# Mutations in a minibinder against a GNAT family N-acetyltransferase

The target was a GNAT family N-acetyltransferase from Alphaproteobacteria.

Target sequence: MQITRWTADDLTAHRDALAEILHACVHAGASVGFVLPHPMTEARAFWDNLKQPIKAGERALFVATQDNRPVGTAQLVMATPANQPHRAEVSKVLVHPDARRQGIARALMQTLETHARAHGKTLLTLDTRTGDVAEPLYTALGFQTAGVIPGYCLSPDHRTLDATTYMYKSLA

Starting binder sequence: VDYFSESDGGANSPAYRAADRYLRSFDANRGRPAEEFTEEALEALATNATDRMIDVLLDYISVR

Modelled complex:
């Protein structure tokens, strides 16, 4: 398993494989900004819209590959408001359901942190669905809980309004 | 199927029990257990999860 930072050209060349990861995660119940129905055309469009932000350095995209196939992603949102030059947001941490239980997400988070430190980021922020085991696992990685916002997201199956948990990690 | 081993603390470890329950319920409840985890179980994971527990479980968690 290898983790690399992808350019906009890498994304263009391999967009469909990333779309399969997003599509599979949403259909497995992930709360990552989409609801069902989530057609492959919507998943492709998500990645197409990231080409320019990545080219501009506004987002860093990290991809885990196995046997030359993408199996996981993580993004670091570098473009923050002018009074937050030290902060980056973690987004779209995804592991293909068929590639789970291999430490891919932990490895992606380690690579993302190294990149953040190298670029002067001293604060990471993220949010993740409340009620999953995400909070204790990110706490084990050194994140702290900032709070819970109830009724934050429609569940992928439209049945509930789910809370989100905001977390942060100081890199200073 | 054994997700974890005795080196992860075995059935007497609260972190082991929480991790094992999450994975066993995942397919049945779309990654949510049938019952809410206690604060004690969540705290045990936060402070006592082994590297293997993190490697196995974190792949199931997505960040928005």
């Amino acid at each position: 398993m290898q983790i690399t930072r992808w350019t906009a050209d890498d994304l263009t060349a391999h967009r469909d494989a990333l779309a399969e990861i997003l599509h599979a995660c949403v259909h497995a119940g992930a709360s990552v900004g989409f609801v069902l129905p989530h057609p492959m055309t919507e998943a492709r469009a998500f990645w197409d819209n990231l080409k320019q932000p990545i080219k501009a350095g506004e987002r860093a995209l990290f991809v885990a590959t196995q046997d030359n196939r993408p199996v996981g992603t993580a993004q670091l949102v570098m473009a923050t408001p002018a009074n937050q030059p030290h902060r980056a947001e973690v987004s779209k941490v995804l592991v293909h359901p068929d590639a789970r239980r291999q430490g891919i997400a932990r490895a992606l988070m380690q690579t993302l942190e190294t990149h953040a430190r190298a670029h002067g980021k001293t604060l990471l922020t993220l949010d993740t669905r409340t009620g999953d085991v995400a909070e204790p696992l990110y706490t084990a990685l050194g994140f702290q809980t900032a709070g819970v916002i109830p009724g934050y997201c429609l569940s992928p199956d439209h049945r509930t309004l789910d809370a989100t948990t905001y977390m942060y990690k100081s890199l200073a | 199927v054994d997700y974890f081993s005795e080196s992860d603390g075995g059935a007497n470890s609260p972190a082991y029990r929480a991790a094992d329950r999450y994975l066993r319920s995942f397919d049945a409840n779309r990654g949510r257990p049938a019952e809410e985890f206690t604060e004690e179980a969540l705290e045990a994971l936060a402070t006592n999860a082994t590297d293997r527990m993190i490697d196995v479980l974190l792949d199931y968690i997505s960040v928005r």

None of these binders was made or assayed; all structures and binding effects are predictions.

Round 1. With L58Y on the binder, predicted affinity fell sharply relative to the starting design, which remained the parent. In helix 3, L58 had packed against target A105, R106, L137 and Y138. The variant could not be placed reliably on the target, suggesting that tyrosine was too bulky or polar for this largely nonpolar pocket.

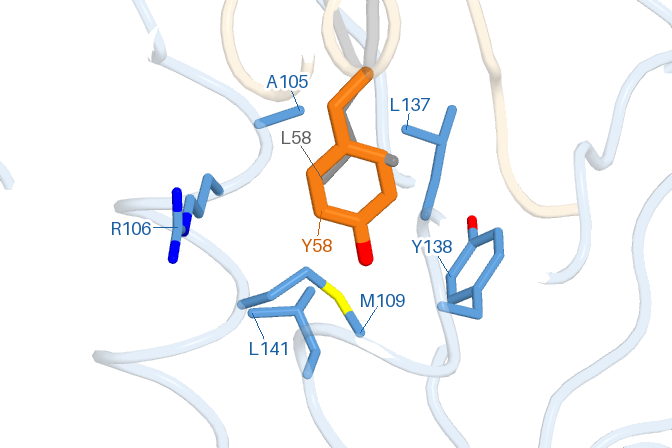
L58Y, with the old side chain in gray, the new one in orange, and target residues including A105, R106, L137 and Y138 in blue. These views use one predicted model apiece and draw its polar contacts as dashes; the text goes by what most predictions agree on, which may be fewer bonds.

Round 2. S62Y was predicted to do little to binding and was not kept. In the binder's C-terminal loop, tyrosine preserved serine's backbone hydrogen bond to target T128, and added packing against target C25, A30, V32 and L94 and a hydrogen bond to R100. Why these additions brought no benefit was unclear.

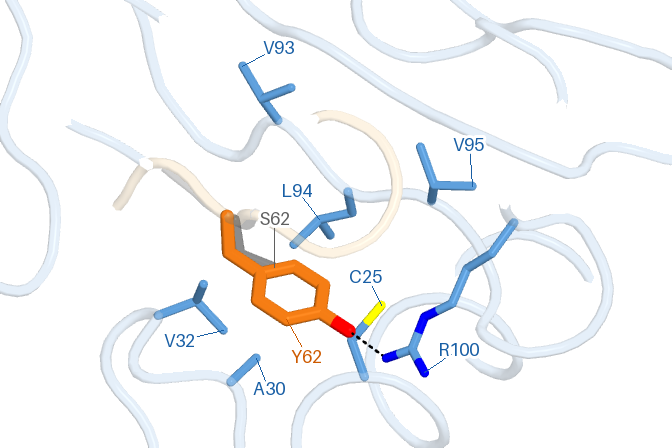
S62Y beside target C25, A30, V32, L94 and R100.

Round 3. The binder carrying D59E greatly underperformed the parent in predicted binding. From helix 3, D59 had hydrogen-bonded to the target backbone from R101 through A105, an arrangement typical of a carboxylate cradled by amide groups. Glutamate gave no dependable binding mode, perhaps because its extra methylene pushed the charge out of position.

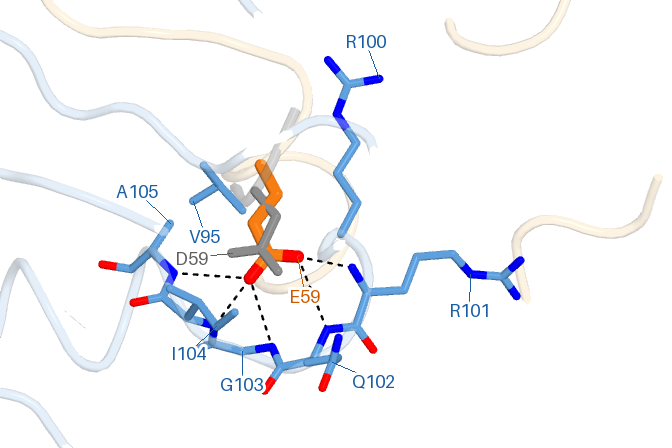
D59E with target V95 and R100 through A105.

Round 4. With D51E and V63I, predicted affinity increased, and this variant became the parent. In helix 3, position 51 kept its salt bridge to target R106 but stopped packing against it. In the C-terminal loop, I63 retained valine's packing against target V90, V93 and Y138 and also reached L126 and T128. Better filling of this pocket was a plausible cause, although neither mutation was examined alone.

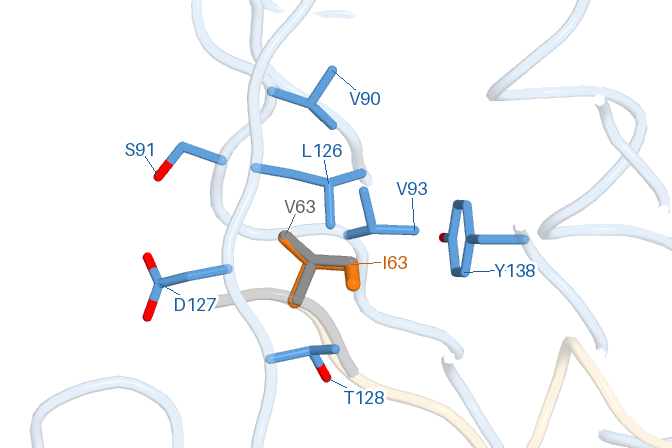
V63I among target V90, V93, L126, T128 and Y138.

Round 5. I63F was predicted to reduce binding. Phenylalanine touched the same target residues as isoleucine and kept the backbone hydrogen bond to target K92, but lost the one to V93. The rigid ring may have fitted the pocket less comfortably, and I63 stayed.

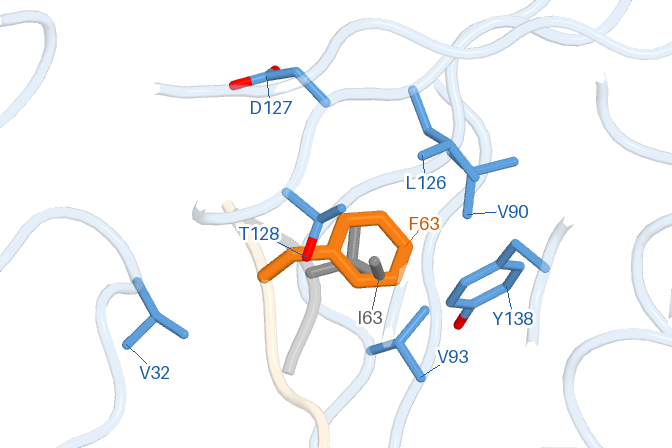
I63F among target V90, V93, L126 and Y138.

Round 6. The binder carrying L45V and E51N fell far short of the parent in predicted binding, with no reliable placement on the target. L45 in helix 2 had rested against target P136, and E51 had paired with target R106. Shortening the former, neutralizing the latter, or both could have been responsible.

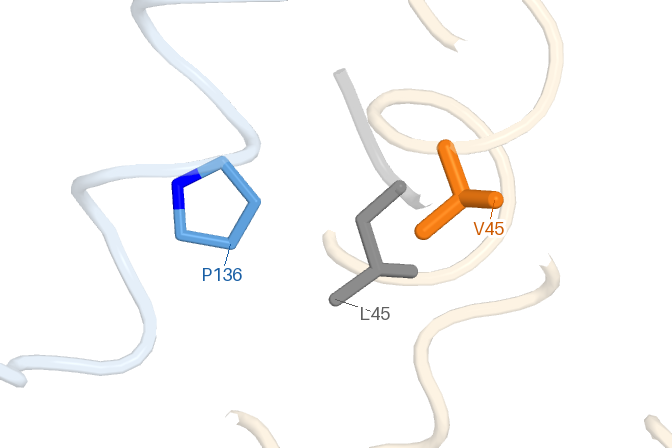
L45V beside target P136.

Round 7. With A49S, predicted affinity dropped steeply, and the binding mode became uncertain. A49, in the loop between binder helices 2 and 3, had made no consistent target contact, so the contacts did not explain the loss.

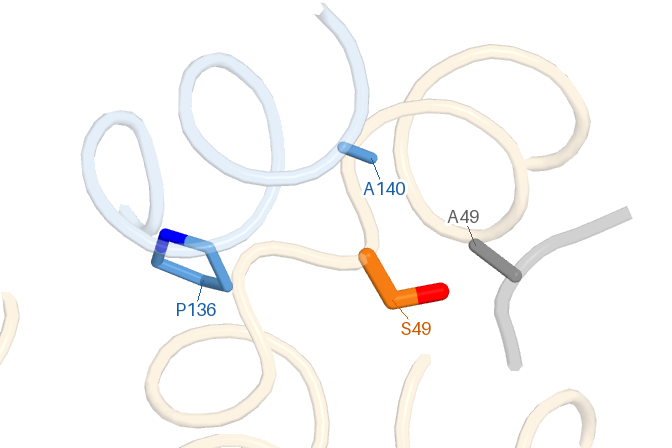
A49S superimposed on the parent's pose, near target P136 and A140.

Round 8. D59W was predicted to reduce binding severely, and no well-defined complex emerged. As a large, uncharged group, the indole probably could neither fit against target R101 through A105 nor replace aspartate's hydrogen bonds to that backbone.

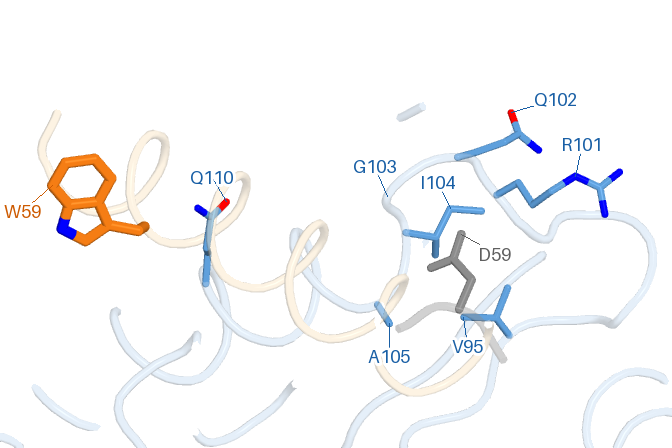
D59W superimposed on the parent's pose, with target V95 and R101 through A105.

Round 9. The binder carrying L58E performed far below the parent in predicted binding and lacked a credible bound position. Glutamate would have put a charge where leucine met target A105, L137 and Y138. Burying it was probably costly, even with target R106 nearby.

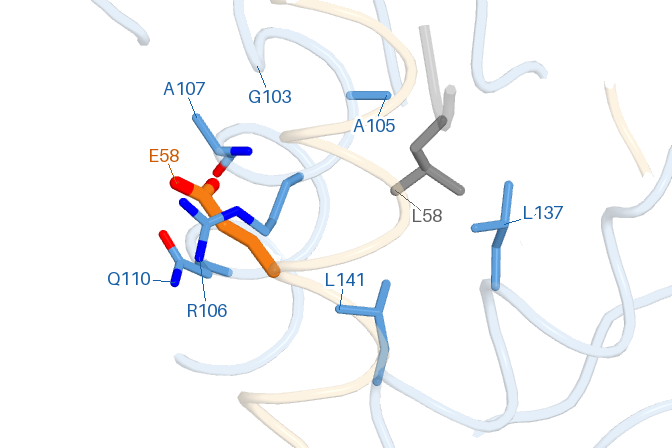
L58E superimposed on the parent's pose, near target A105, R106, L137 and L141.

Round 10. With S62A and I63F, predicted affinity decreased. A62 kept the backbone hydrogen bond to target T128, while F63 lost packing against target V90 and Y138 and reached M109. The backbone bond to target V93 survived this time, so poor ring fit explained the phenylalanine variants more consistently than loss of that bond did. The effect of S62A was not isolated.

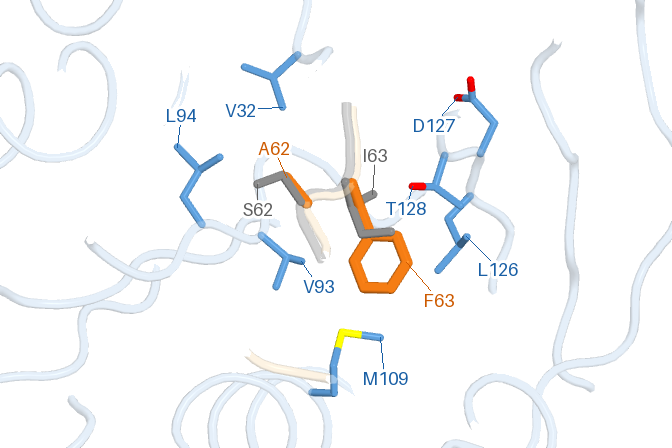
S62A and I63F with target V93, M109, L126 and T128.

Round 11. F37D was predicted to enhance binding greatly and was carried into the new parent. In helix 2, F37 had packed against target V133, whereas aspartate made no persistent target contact. Binder L42 now reached V133, binder L45 reached target L137, and binder G31 formed a backbone hydrogen bond with target A28, while other contacts, including binder F26 with target R100, disappeared. The benefit seemed indirect, perhaps from the binder settling differently without the ring.

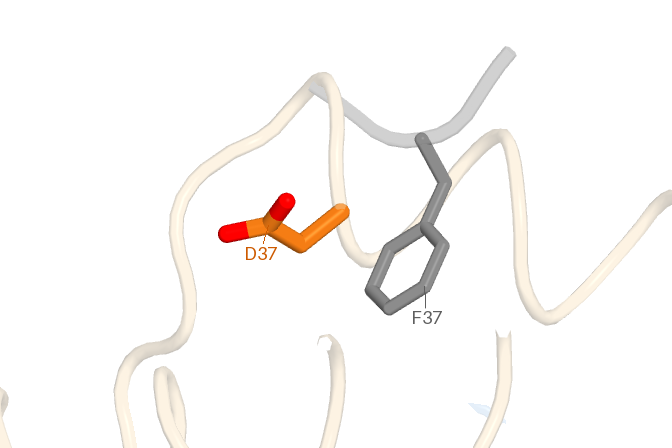
F37D with the earlier binder superimposed on the new pose, and no target residue near enough to draw.

Round 12. The binder carrying R30A and Y60F underperformed the parent in predicted binding. Loop position 30 only grazed target A28 and G29 with either side chain. In helix 3, F60 still lay against target R100 and R101 but lacked tyrosine's hydrogen bond to R101. The missing hydroxyl may have mattered, though R30A could also have contributed.

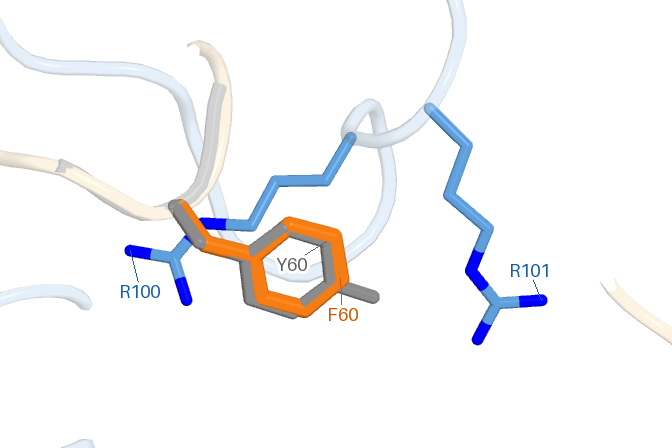
Y60F beside target R100 and R101.

Round 13. With L45D and R64S, predicted affinity fell sharply, and no trustworthy complex was obtained. L45 had covered target P136 and L137, a surface poorly suited to a charge. The terminal R64 had formed a salt bridge with target D127, hydrogen-bonded to S31 and T164, and packed against V32, Y152 and C153, a reach that serine could hardly match. Either mutation might have sufficed.

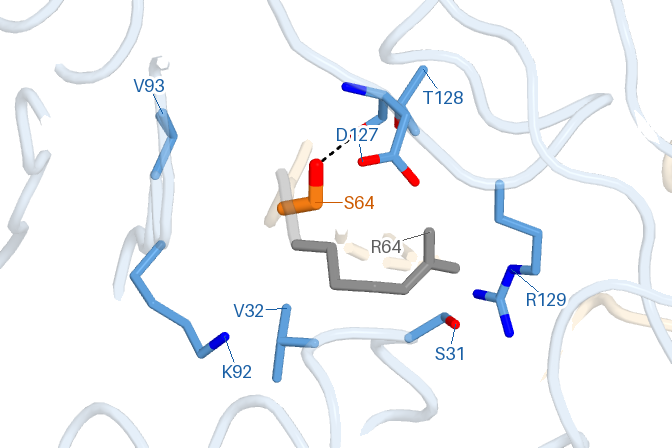
R64S with target S31, V32, K92 and D127.

Round 14. L58K was predicted to reduce binding greatly, leaving the binder's placement unresolved. Leucine in this parent contacted target A105, R106, L137, Y138 and L141. Together with the tyrosine and glutamate results, this suggested a pocket suited to a medium-sized nonpolar side chain and intolerant of either charge.

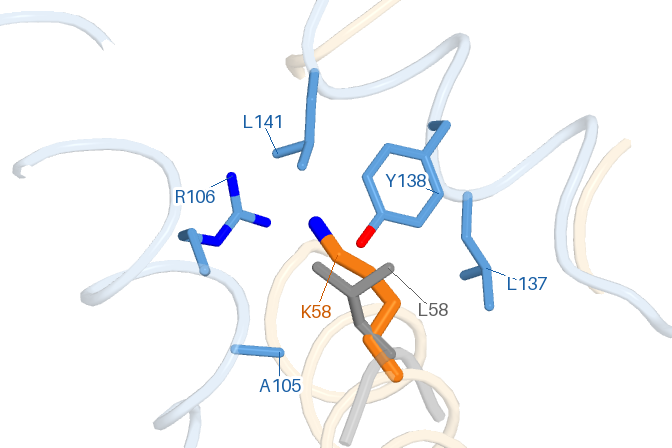
L58K superimposed on the parent's pose, among target A105, R106, L137, Y138 and L141.

Round 15. The binder carrying D59S trailed the parent in predicted binding. Serine still hydrogen-bonded to the backbone of target R101, but the bonds to Q102 through A105 were gone. Its small hydroxyl apparently fitted where glutamate and tryptophan had not in earlier parents, while replacing only part of aspartate's network.

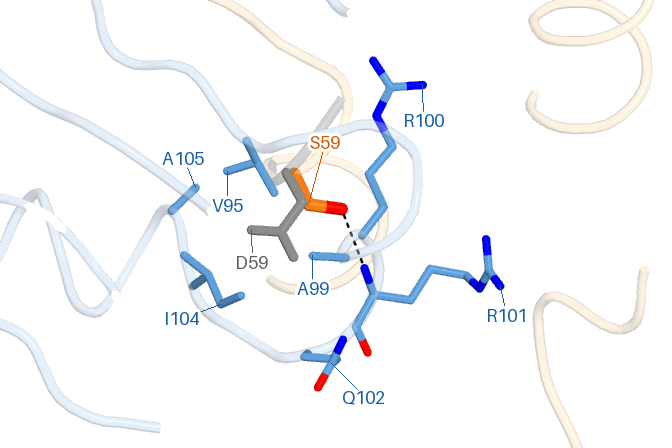
D59S with target R100, R101, Q102, I104 and A105.

Round 16. With E51D and I63Y, predicted affinity decreased. The restored D51 maintained the salt bridge to target R106. Y63 lost packing against target V90 and T128 and its backbone hydrogen bonds with K92 and V93. This was consistent with aromatic rings fitting poorly here, although the mutations were not separated.

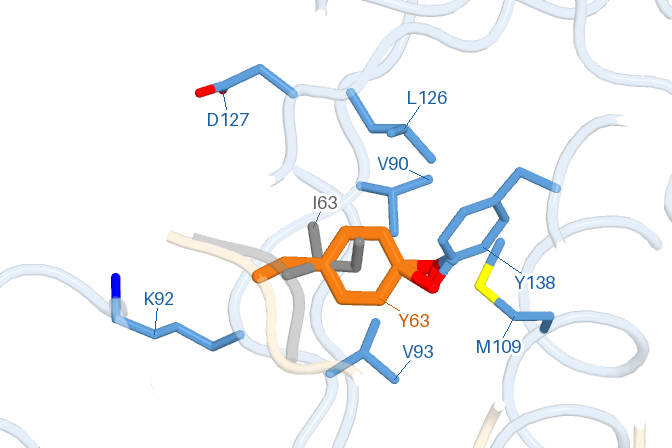
I63Y among target V90, K92, V93, L126 and Y138.

Round 17. R32W was predicted to reduce binding by a wide margin. This loop arginine had made a salt bridge with target D162 and a hydrogen bond to T160, despite lying near the like-charged R129. Tryptophan instead lay against target D132 and V133, and binder G31 lost its bond to target A28. The new packing apparently could not compensate for these polar links.

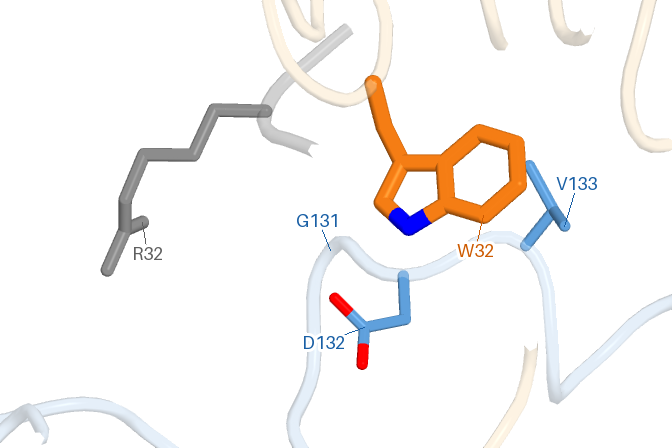
R32W with the earlier binder superimposed on the new pose, near target G131, D132 and V133.

Round 18. The binder carrying R30H and R52D roughly matched the parent in predicted binding and was not adopted. H30 remained at the fringe, near target A28 and G29, while D52 in helix 3 gave up arginine's hydrogen bond to the backbone of target R101. Neither binder arginine appeared essential, unless the effects cancelled.

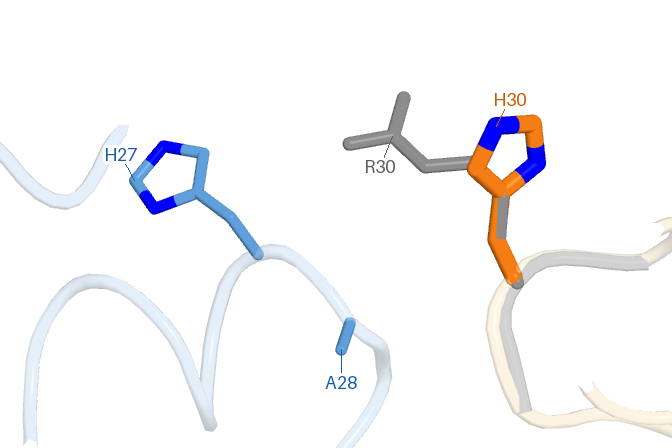
R30H near target H27 and A28.

Round 19. With E51R and V56T, both in helix 3, predicted affinity fell far below the parent's. T56 packed against target R101 as valine had, but R51 replaced the salt bridge to target R106 with a close approach of positive charges. Repulsion was the likelier cause, though a cost from V56T could not be excluded.

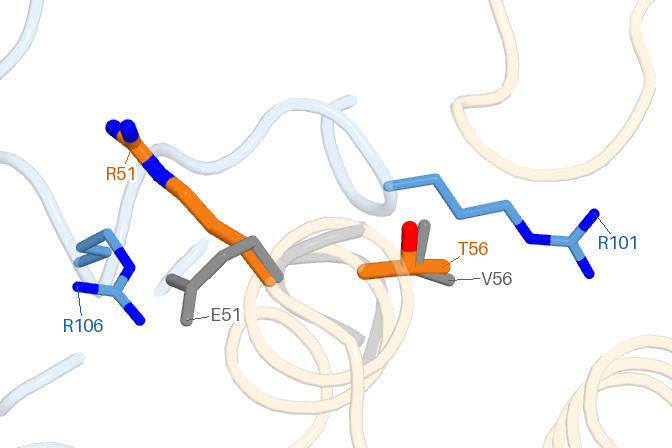
E51R and V56T with target R101 and R106.

The best design overall came from round 11 and carried F37D, D51E and V63I. It was predicted to bind far better than the starting design, with a confidently modelled interface.

Final binder sequence: VDYFSESDGGANSPAYRAADRYLRSFDANRGRPAEEDTEEALEALATNATERMIDVLLDYISIR

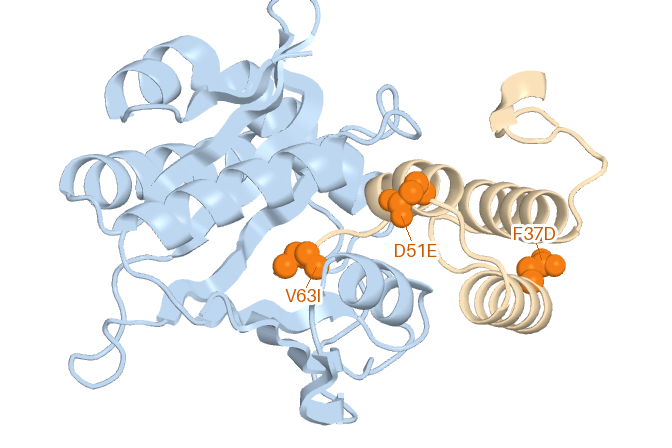
The final complex, with the target in pale blue, the binder in pale orange, and the side chains changed by F37D, D51E and V63I as orange spheres.

Overall, the predictions favored a binder anchored by helix 3 and the C-terminal loop. They preferred leucine at 58 in the pocket around target L137 and Y138, aspartate at 59 against the backbone of target R101 through A105, and a branched aliphatic residue such as isoleucine at 63 beside target V90, V93 and L126. Elsewhere, they favored arginine at binder position 32 near target D162, and aspartate over phenylalanine at 37. Paired mutations gave less certain support for an acidic residue at 51 facing target R106, and for binder L45, Y60 and R64.

The predictions disfavored tyrosine or either charge at binder position 58, longer or uncharged replacements at 59, aromatic rings at 63, tryptophan at 32, serine at 49 and, probably, a positive charge at 51. Extra contacts alone, as with S62Y, did not ensure stronger predicted binding.